# Side-chain replacements in a minibinder against lipoprotein LppJ

The target was lipoprotein LppJ from an unclassified Mycolicibacterium, and the sequence used may represent one domain of it. The binding site lay across several strands and their adjoining loops, a surface of aromatic rings, prolines and alanines interspersed with polar and charged side chains.

Target sequence: MKPNDVDQPANPMSTEQARNQVVEPAKQIARLAALQDAYAAFSFSSCNDQGAAPYRGVVRLNFTVTAGEKVDGYFDRIAATMVANGWIDGPPAGYASYGRVIHTAGVVGVMAPGPAEGWANVELSGECRNMDDHAGDGGFDWKKFPLDQ

Starting minibinder, 64 residues: MKKLKFKIADKDVELTFDIFRNEDGKRVVDLVSIDISGELNDAEIDYLKKIIDNPIFFYANMLQ

Modelled complex:
Amino acid sequence: MKPNDVDQPANPMSTEQARNQVVEPAKQIARLAALQDAYAAFSFSSCNDQGAAPYRGVVRLNFTVTAGEKVDGYFDRIAATMVANGWIDGPPAGYASYGRVIHTAGVVGVMAPGPAEGWANVELSGECRNMDDHAGDGGFDWKKFPLDQ
Amino acid sequence: MKKLKFKIADKDVELTFDIFRNEDGKRVVDLVSIDISGELNDAEIDYLKKIIDNPIFFYANMLQ
């Protein structure tokens, strides 16, 4: 058995790689699914209950639901669009989640309603491969970024 | 007060927000209550937490 695999990923990512792992797919979803009023924020998240390395990148991608459309139907259309562009429908093996899920290349997207009436969101989570210290650099604060629409 | 209603599995969920301007004139969003028609399992609780722990609650301008 490899010692302590959770704390020592076989192929670490730099901080920029871990950020781009989730930011680039967020931009892809916003563009290909033609999301309206889209707003995204990024944060690092610890992959353990100690608040320490390893970390993953997380994006919250918020957007409005098309008027007259039920949220679940909209999620199905977003999922179909992304599957047509190389994503996989459903959660990756071993991922326990409720909700509408899509994934690609180690990134998991969970779709949910809210946080306000008429809005929905996708939470994108990357791989636990970033070993830089984010406890003291503001990395847990949510930071807005442009989606280039 | 504003409300968000949705389902998690067969349970009805209603979130209630109070949206007001504080003494400095800034919009504040406050999650006042969570009403659920039944019990949620662990995966359903995690899903609800993702809905509630969304940065839009900290960026009140998106709730206008």

All structures and outcomes here were computed, and binding was never measured. Each step was made on the best design so far, and its replacements were carried forward only if predicted binding improved.

## Step 1: p.Tyr47Trp

Tyr47, in the binder's helix, lay against target Tyr98, Gly99, Val110, Ala112 and Pro113 and hydrogen-bonded to the backbone of Met111. Within the binder, p.Tyr47Trp decreased predicted affinity for the target and was discarded. The variant could not be placed on the target with confidence. The larger indole probably fitted poorly and could not reproduce the tyrosine's hydrogen bond.

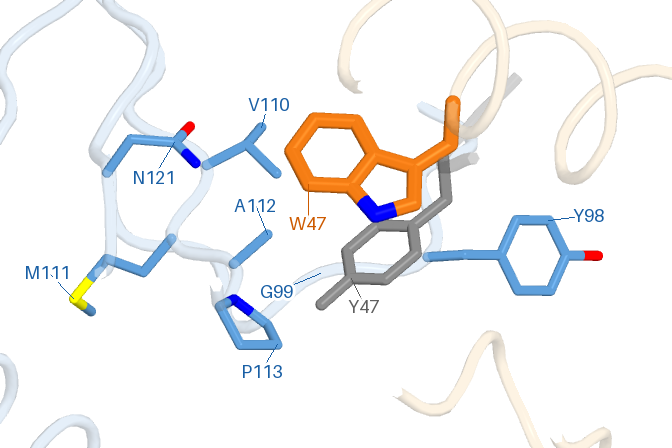
The p.Tyr47Trp replacement, with the old side chain in gray, the new one in orange, and target residues including Tyr98, Met111 and Pro113 in blue. Only one of the repeated predictions is pictured each time, with dashes for its possible hydrogen bonds; the text goes by what most predictions agree on, which may be fewer bonds.

## Step 2: p.Met62Ile

Met62, at the end of the binder's helix, touched target Tyr39 and Trp119. In the p.Met62Ile variant, the modelled bond with the target was far stronger than in the starting design, and the replacement was kept. Ile62 retained only Tyr39, but binder Phe58 now met target Pro115 and Trp119, and binder Pro55 also reached Pro115. The shorter, branched side chain may have let the helix settle differently, outweighing the loss of backbone hydrogen bonds to target Arg60.

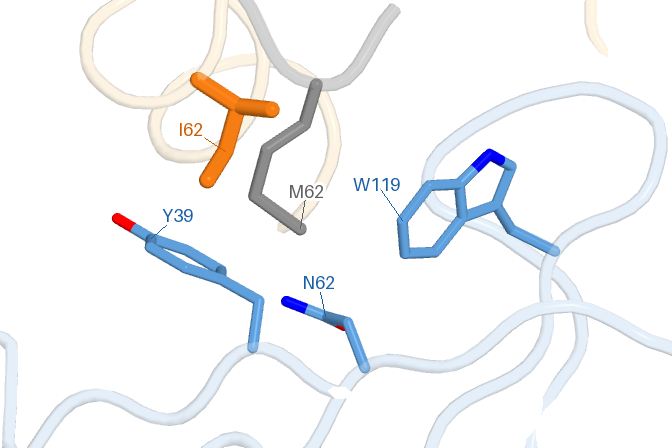
The p.Met62Ile replacement beside target Tyr39, Asn62 and Trp119.

## Step 3: p.Lys5Asn + p.Asp53Leu + p.Phe58Arg

The backbone of binder strand residue Lys5 hydrogen-bonded to target Glu117. In the helix, Asp53 formed a salt bridge with target Arg60, and Phe58 nestled among target Tyr39, Pro115, Ala116 and Trp119. When evaluated, this binder was predicted to bind far more weakly than the best design so far and was dropped. No reliable binding arrangement emerged. Putting a charge in the hydrophobic site of Phe58 was a plausible cause, although removing the salt bridge could also have contributed.

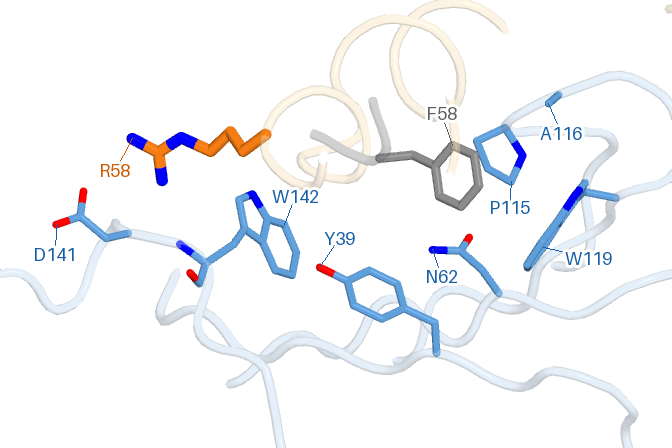
The p.Phe58Arg replacement, laid onto the earlier design's pose, near target Tyr39, Pro115, Ala116 and Trp119.

## Step 4: p.Phe58Asn

Here binder Phe58 was replaced alone, removing its ring from target Tyr39, Pro115, Ala116 and Trp119. The change greatly decreased computed affinity and was rejected. Asn58 found no lasting contact, the binder shifted, and its Asp53 lost the salt bridge to target Arg60. A small polar amide apparently could not substitute for a ring on this hydrophobic patch.

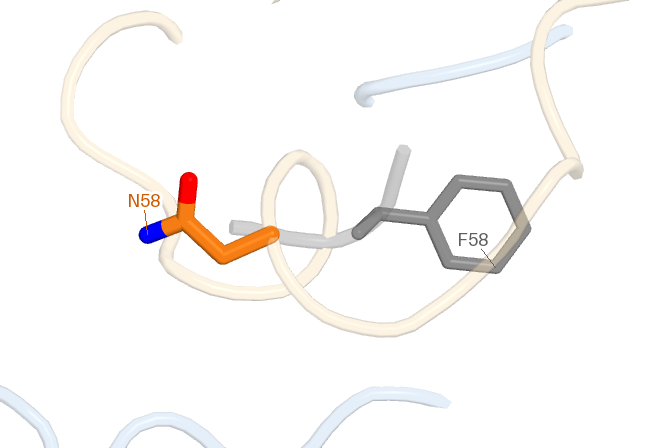
The p.Phe58Asn replacement, with the old binder laid onto the new pose and no target residue near enough to draw.

## Step 5: p.Phe57Leu

Phe57 of the binder's helix rested on target Ala41 and Trp142. In the p.Phe57Leu variant, the predicted bond was about as strong as in the best design so far, so Phe57 stayed. Leu57 still touched Trp142, though not Ala41, suggesting that the ring offered little beyond what a smaller hydrophobic group supplied.

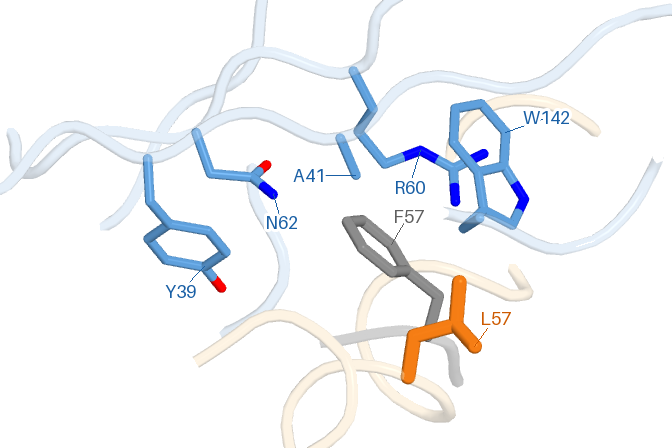
The p.Phe57Leu replacement near target Ala41, Arg60 and Trp142.

## Step 6: p.Pro55Ile

Pro55 sat within the binder's helix, against target Pro115. On evaluation, the p.Pro55Ile binder was expected to bind more strongly than the best design so far, and it took that place. Ile55 touched the same target proline, and some contacts elsewhere were lost, so contacts did not explain the gain. Removing proline may have steadied the helix by restoring a backbone NH group.

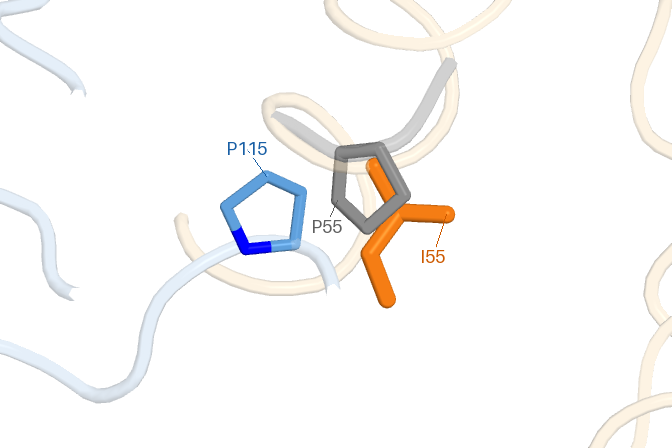
The p.Pro55Ile replacement beside target Pro115.

## Step 7: p.Leu4Tyr + p.Ala43Val + p.Asn54Ile

Binder strand residue Leu4 touched target Ala116, while in the helix Ala43 met target Ser97 and Asn54 hydrogen-bonded to target Asn62. Together, the replacements sharply decreased predicted affinity and were discarded. Tyr4 hydrogen-bonded to the backbone of target Pro115, and Val43 added target Ala96. Ile54 pressed against target Arg60, Gly114, Pro115 and Asn121 but lost the bond to Asn62. A nonpolar group among these polar partners may have been costly, though its effect was not isolated.

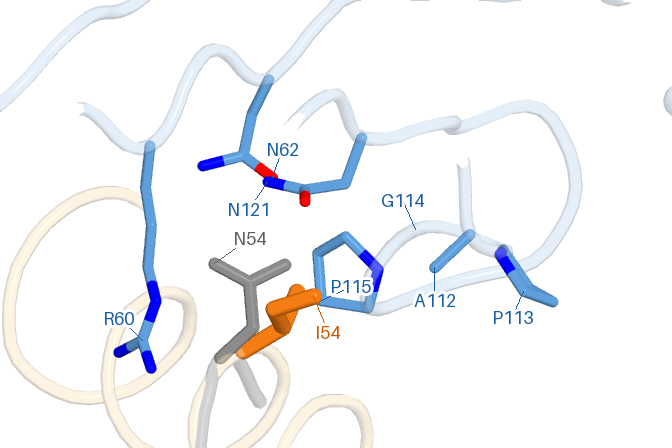
The p.Asn54Ile replacement among target Arg60, Asn62, Pro115 and Asn121.

## Step 8: p.Asp53Glu + p.Phe57Thr + p.Asn61Tyr

Along one face of the binder's helix, Asp53 now only grazed target Arg60, Phe57 touched target Ala41, Arg60 and Trp142, and Asn61 had no regular partner. In this variant, the modelled bond was stronger than in the best design so far, and all three replacements were kept.

Glu53 made a salt bridge and a backbone hydrogen bond with Arg60, Thr57 hydrogen-bonded to Arg60 and Trp142, and Tyr61 lay against Trp142. Binder Asn54 also gained a hydrogen bond to target Asn121. The longer acid, small hydroxyl-bearing residue and added ring all seemed suited to their partners, but none could be credited alone.

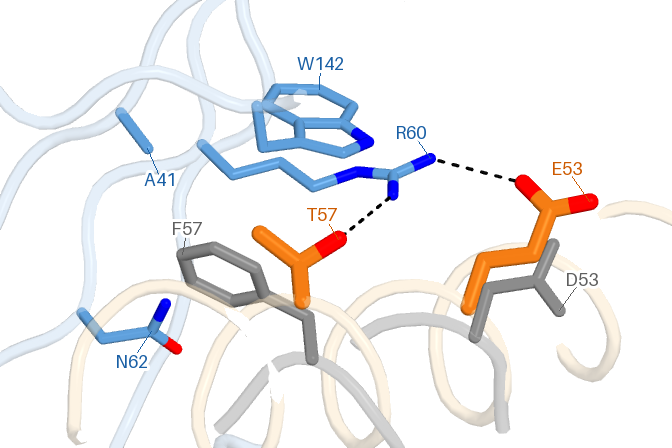
The p.Phe57Thr + p.Asp53Glu replacements near target Ala41, Arg60, Asn62 and Trp142.

## Step 9: p.Ala43Val + p.Glu53Asp + p.Ile62Met

In the binder's helix, Ala43 brushed target Ser97 and Tyr98, Glu53 paired with target Arg60, and Ile62 now touched target Tyr39, Ala41 and Lys144. This binder was predicted to bind about as strongly as the best design so far and was not adopted. Asp53 lost the salt bridge, whereas Val43 met target Ala96 and Ser97, and Met62 spread across target Tyr39, Ala40, Ala41, Arg60 and Asn62. Gains and losses may have cancelled.

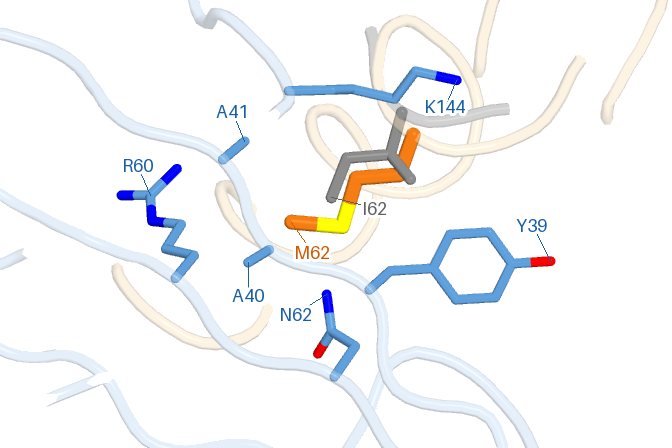
The p.Ile62Met replacement near target Tyr39, Ala41, Arg60 and Lys144.

## Step 10: p.Ile55Pro + p.Tyr61Asn + p.Ile62Met

These replacements restored starting residues to the binder's helix, where Ile55 touched target Pro115, Tyr61 target Trp142, and Ile62 target Tyr39, Ala41 and Lys144. The change greatly decreased computed affinity and was rejected. Pro55 and Asn61 held no persistent contacts, Met62 touched only target Trp119, and binder Asn54 lost target Asn121. The helix appeared to loosen along this whole stretch.

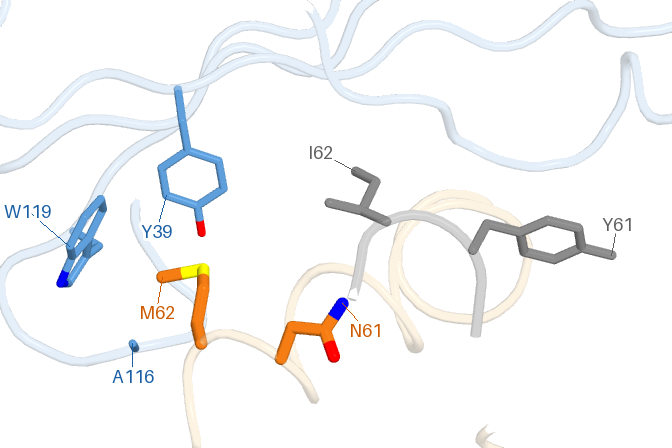
The p.Ile62Met + p.Tyr61Asn replacements, with the old binder laid onto the new pose, near target Tyr39, Ala116 and Trp119.

## Step 11: p.Glu44Asp + p.Ile51Glu + p.Glu53Val

Binder helix residues Glu44, Ile51 and Glu53 engaged target Tyr98, Pro113 and Arg60, respectively. In this variant, the predicted bond was far weaker than in the best design so far, which was retained. The binder's position became too uncertain to assign contacts. Placing a carboxylate against nonpolar Pro113 and depriving Arg60 of its acidic partner were both plausible penalties.

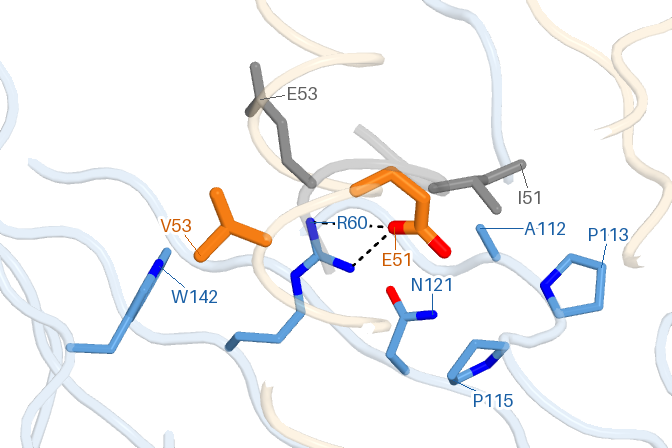
The p.Ile51Glu + p.Glu53Val replacements with target Arg60, Ala112 and Pro113.

## Step 12: p.Leu63Ile

Leu63, in the loop after the binder's helix, only skimmed target Tyr39. When evaluated, the p.Leu63Ile binder was expected to bind about as strongly as the best design so far, and Leu63 stayed. Ile63 had no consistent partner, so the altered branching probably lay too far out to matter.

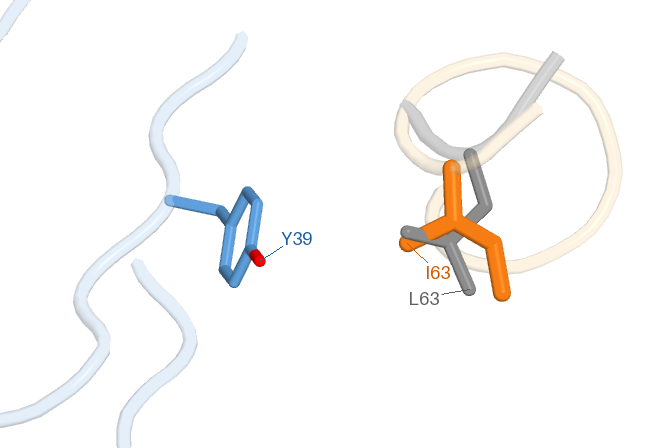
The p.Leu63Ile replacement near target Tyr39.

## Step 13: p.Thr57Leu + p.Tyr61Phe + p.Ile62Met

In the binder's helix, Thr57 hydrogen-bonded to target Arg60 and Trp142, Tyr61 leaned on that tryptophan, and Ile62 touched target Tyr39, Ala41 and Lys144. The combined change decreased predicted affinity and was dropped. Leu57 touched the same partners without hydrogen bonds, Phe61 met Trp142 and Lys144, and Met62 disengaged. Either the lost polar bonds or the lost packing at position 62 could have been responsible.

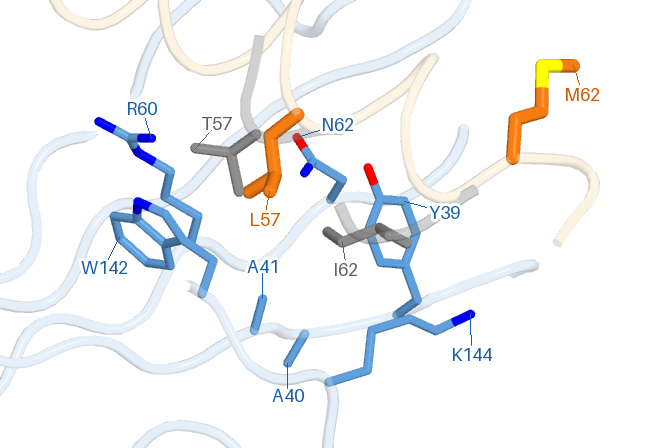
The p.Thr57Leu + p.Ile62Met replacements near target Tyr39, Arg60, Trp142 and Lys144.

## Step 14: p.Thr57Trp

Binder Thr57, the hydrogen-bonding partner of target Arg60 and Trp142, was next replaced alone. In the p.Thr57Trp variant, the modelled bond was weaker than in the best design so far, and threonine remained. Trp57 covered target Ala41, Arg60 and Trp142 without hydrogen-bonding to them, and binder Glu53 lost its backbone bond to Arg60. Added bulk seemed a poor exchange for those polar interactions.

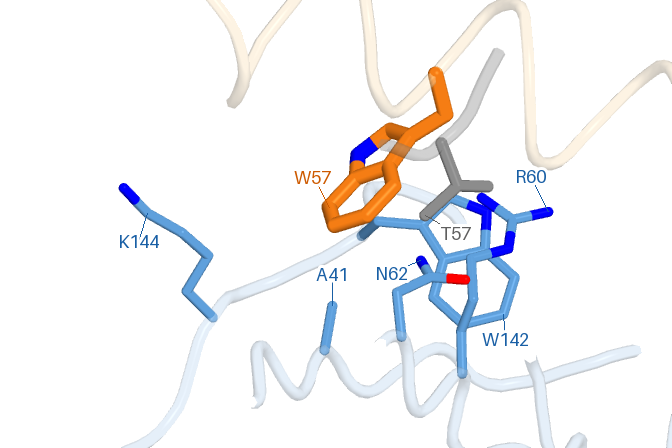
The p.Thr57Trp replacement beside target Ala41, Arg60 and Trp142.

## Step 15: p.Leu63Thr

Binder loop residue Leu63, in marginal contact with target Tyr39, became a smaller, polar threonine. This binder was computed to bind about as strongly as the best design so far and was not carried forward. Like isoleucine, Thr63 made no sustained contact, again suggesting a peripheral position.

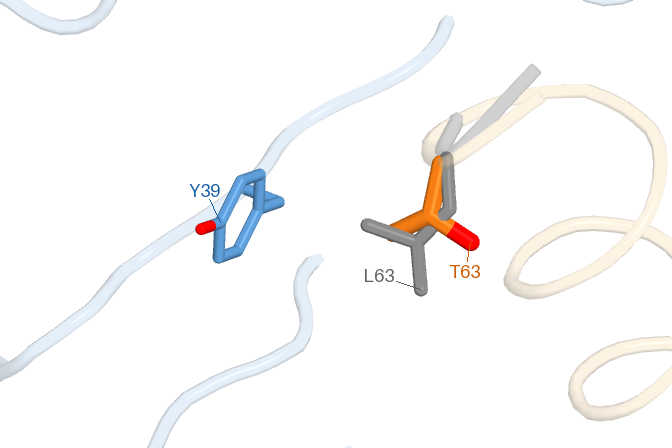
The p.Leu63Thr replacement near target Tyr39.

## Step 16: p.Ile55Tyr

Ile55 of the binder's helix rested on target Pro115. The p.Ile55Tyr change left predicted affinity essentially unaltered, so isoleucine was retained. Tyr55 kept the Pro115 contact. That such different shapes served equally well fitted the idea that the gain in step 6 came from removing proline.

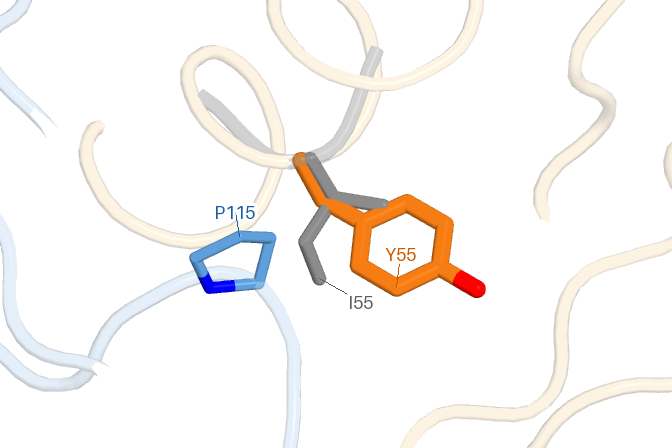
The p.Ile55Tyr replacement beside target Pro115.

## Step 17: p.Leu4Asp

Leu4, in the binder's first strand, lay over target Pro115 and Ala116. In the p.Leu4Asp variant, the expected bond was weaker than in the best design so far, and the replacement was discarded. Asp4 scarcely reached either residue, and binder Phe58 lost target Asn62 and Trp119. A short, charged side chain was probably a poor cover for this nonpolar part of the loop.

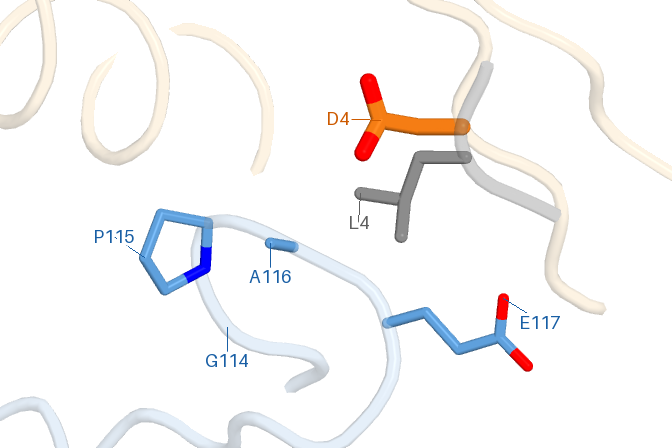
The p.Leu4Asp replacement near target Gly114, Pro115, Ala116 and Glu117.

## Step 18: p.Ala43Phe

Ala43, early in the binder's helix, lightly touched target Ser97 and Tyr98. On evaluation, the p.Ala43Phe binder was predicted to bind about as strongly as the best design so far, and alanine stayed. Phe43 reached target Ala96, at an edge of the interface that apparently accommodated bulk without rewarding it.

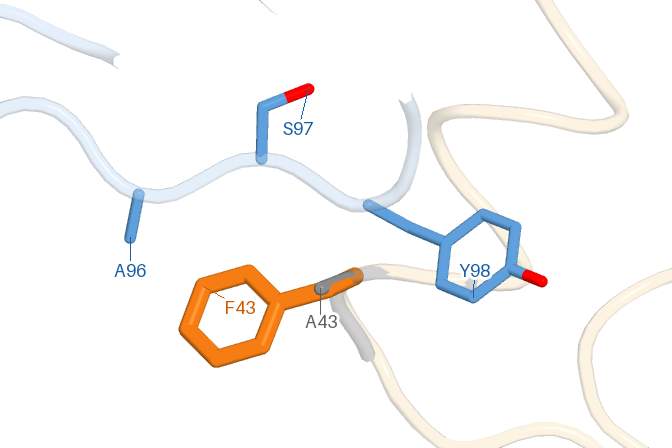
The p.Ala43Phe replacement near target Ala96, Ser97 and Tyr98.

## Step 19: p.Ile8Leu + p.Ala9Phe + p.Ala43Ile

Binder strand residue Ile8 and loop residue Ala9 both touched target Tyr98, with Ala9 adding a backbone hydrogen bond, while helix residue Ala43 grazed target Ser97 and Tyr98. The replacements decreased modelled affinity and were rejected. Leu8 and Phe9 preserved those interactions and Ile43 settled against Ser97 and Tyr98, but binder Leu4, Glu44 and Lys50 lost packing on target Pro115, Tyr98 and Glu123, respectively. Crowding around Tyr98 was a possible cause, with no single replacement identifiable as its source.

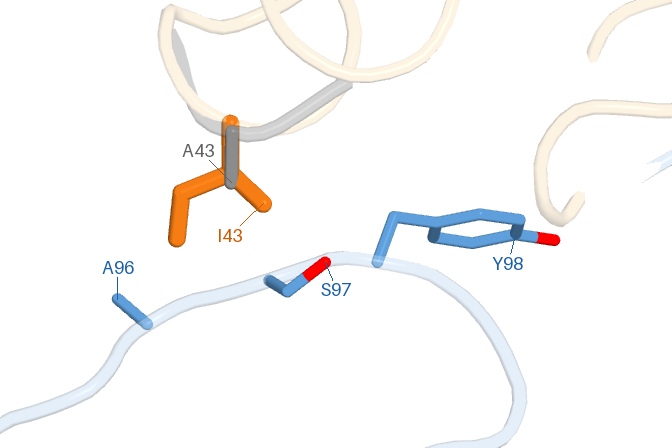
The p.Ala43Ile replacement near target Ala96, Ser97 and Tyr98.

## The resulting design

The best design overall came from step 8 and carried p.Asp53Glu + p.Pro55Ile + p.Phe57Thr + p.Asn61Tyr + p.Met62Ile. It was predicted to bind far more strongly than the starting design, with a confidently modelled interface.

Final sequence: MKKLKFKIADKDVELTFDIFRNEDGKRVVDLVSIDISGELNDAEIDYLKKIIENIITFYAYILQ

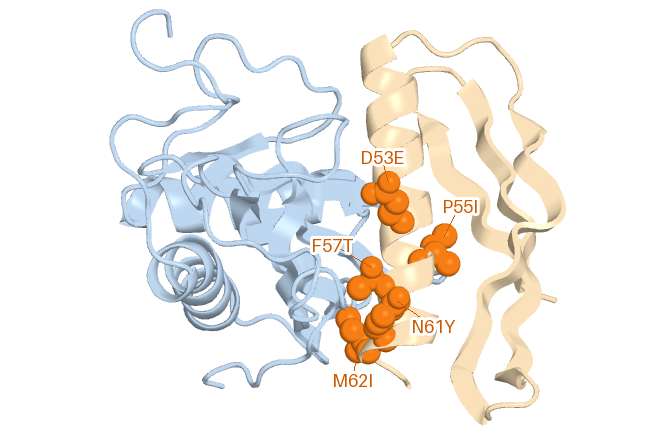
The final complex, with the target in pale blue, the binder in pale orange, and side chains that differ from the start as orange spheres.

## What the predictions favored

The predictions favored two aromatic anchors on the binder's helix: Tyr47 between target Tyr98 and Pro113, and Phe58 among target Tyr39, Pro115 and Trp119. Nonpolar side chains at binder positions 4, 51 and 55 covered the target stretch from Pro113 to Ala116, with isoleucine or tyrosine serving at 55. At binder position 62, isoleucine far outperformed methionine when compared alone, although methionine was tolerated in one combination.

Between the anchors, polar side chains were preferred. Binder Glu53 paired with target Arg60, Asn54 with target Asn62 and Asn121, and Thr57 with target Arg60 and Trp142. Farther along, binder Tyr61 laid a ring against that tryptophan. Support for these choices came mostly from combined replacements. Binder positions 43 and 63 were indifferent to the single replacements tried.

The predictions disfavored tryptophan at binder positions 47 and 57, proline at 55, aspartate at 4 and, especially, a polar residue in place of Phe58. Less directly, they also argued against a charge at binder position 51 and against nonpolar side chains at 53 and 54.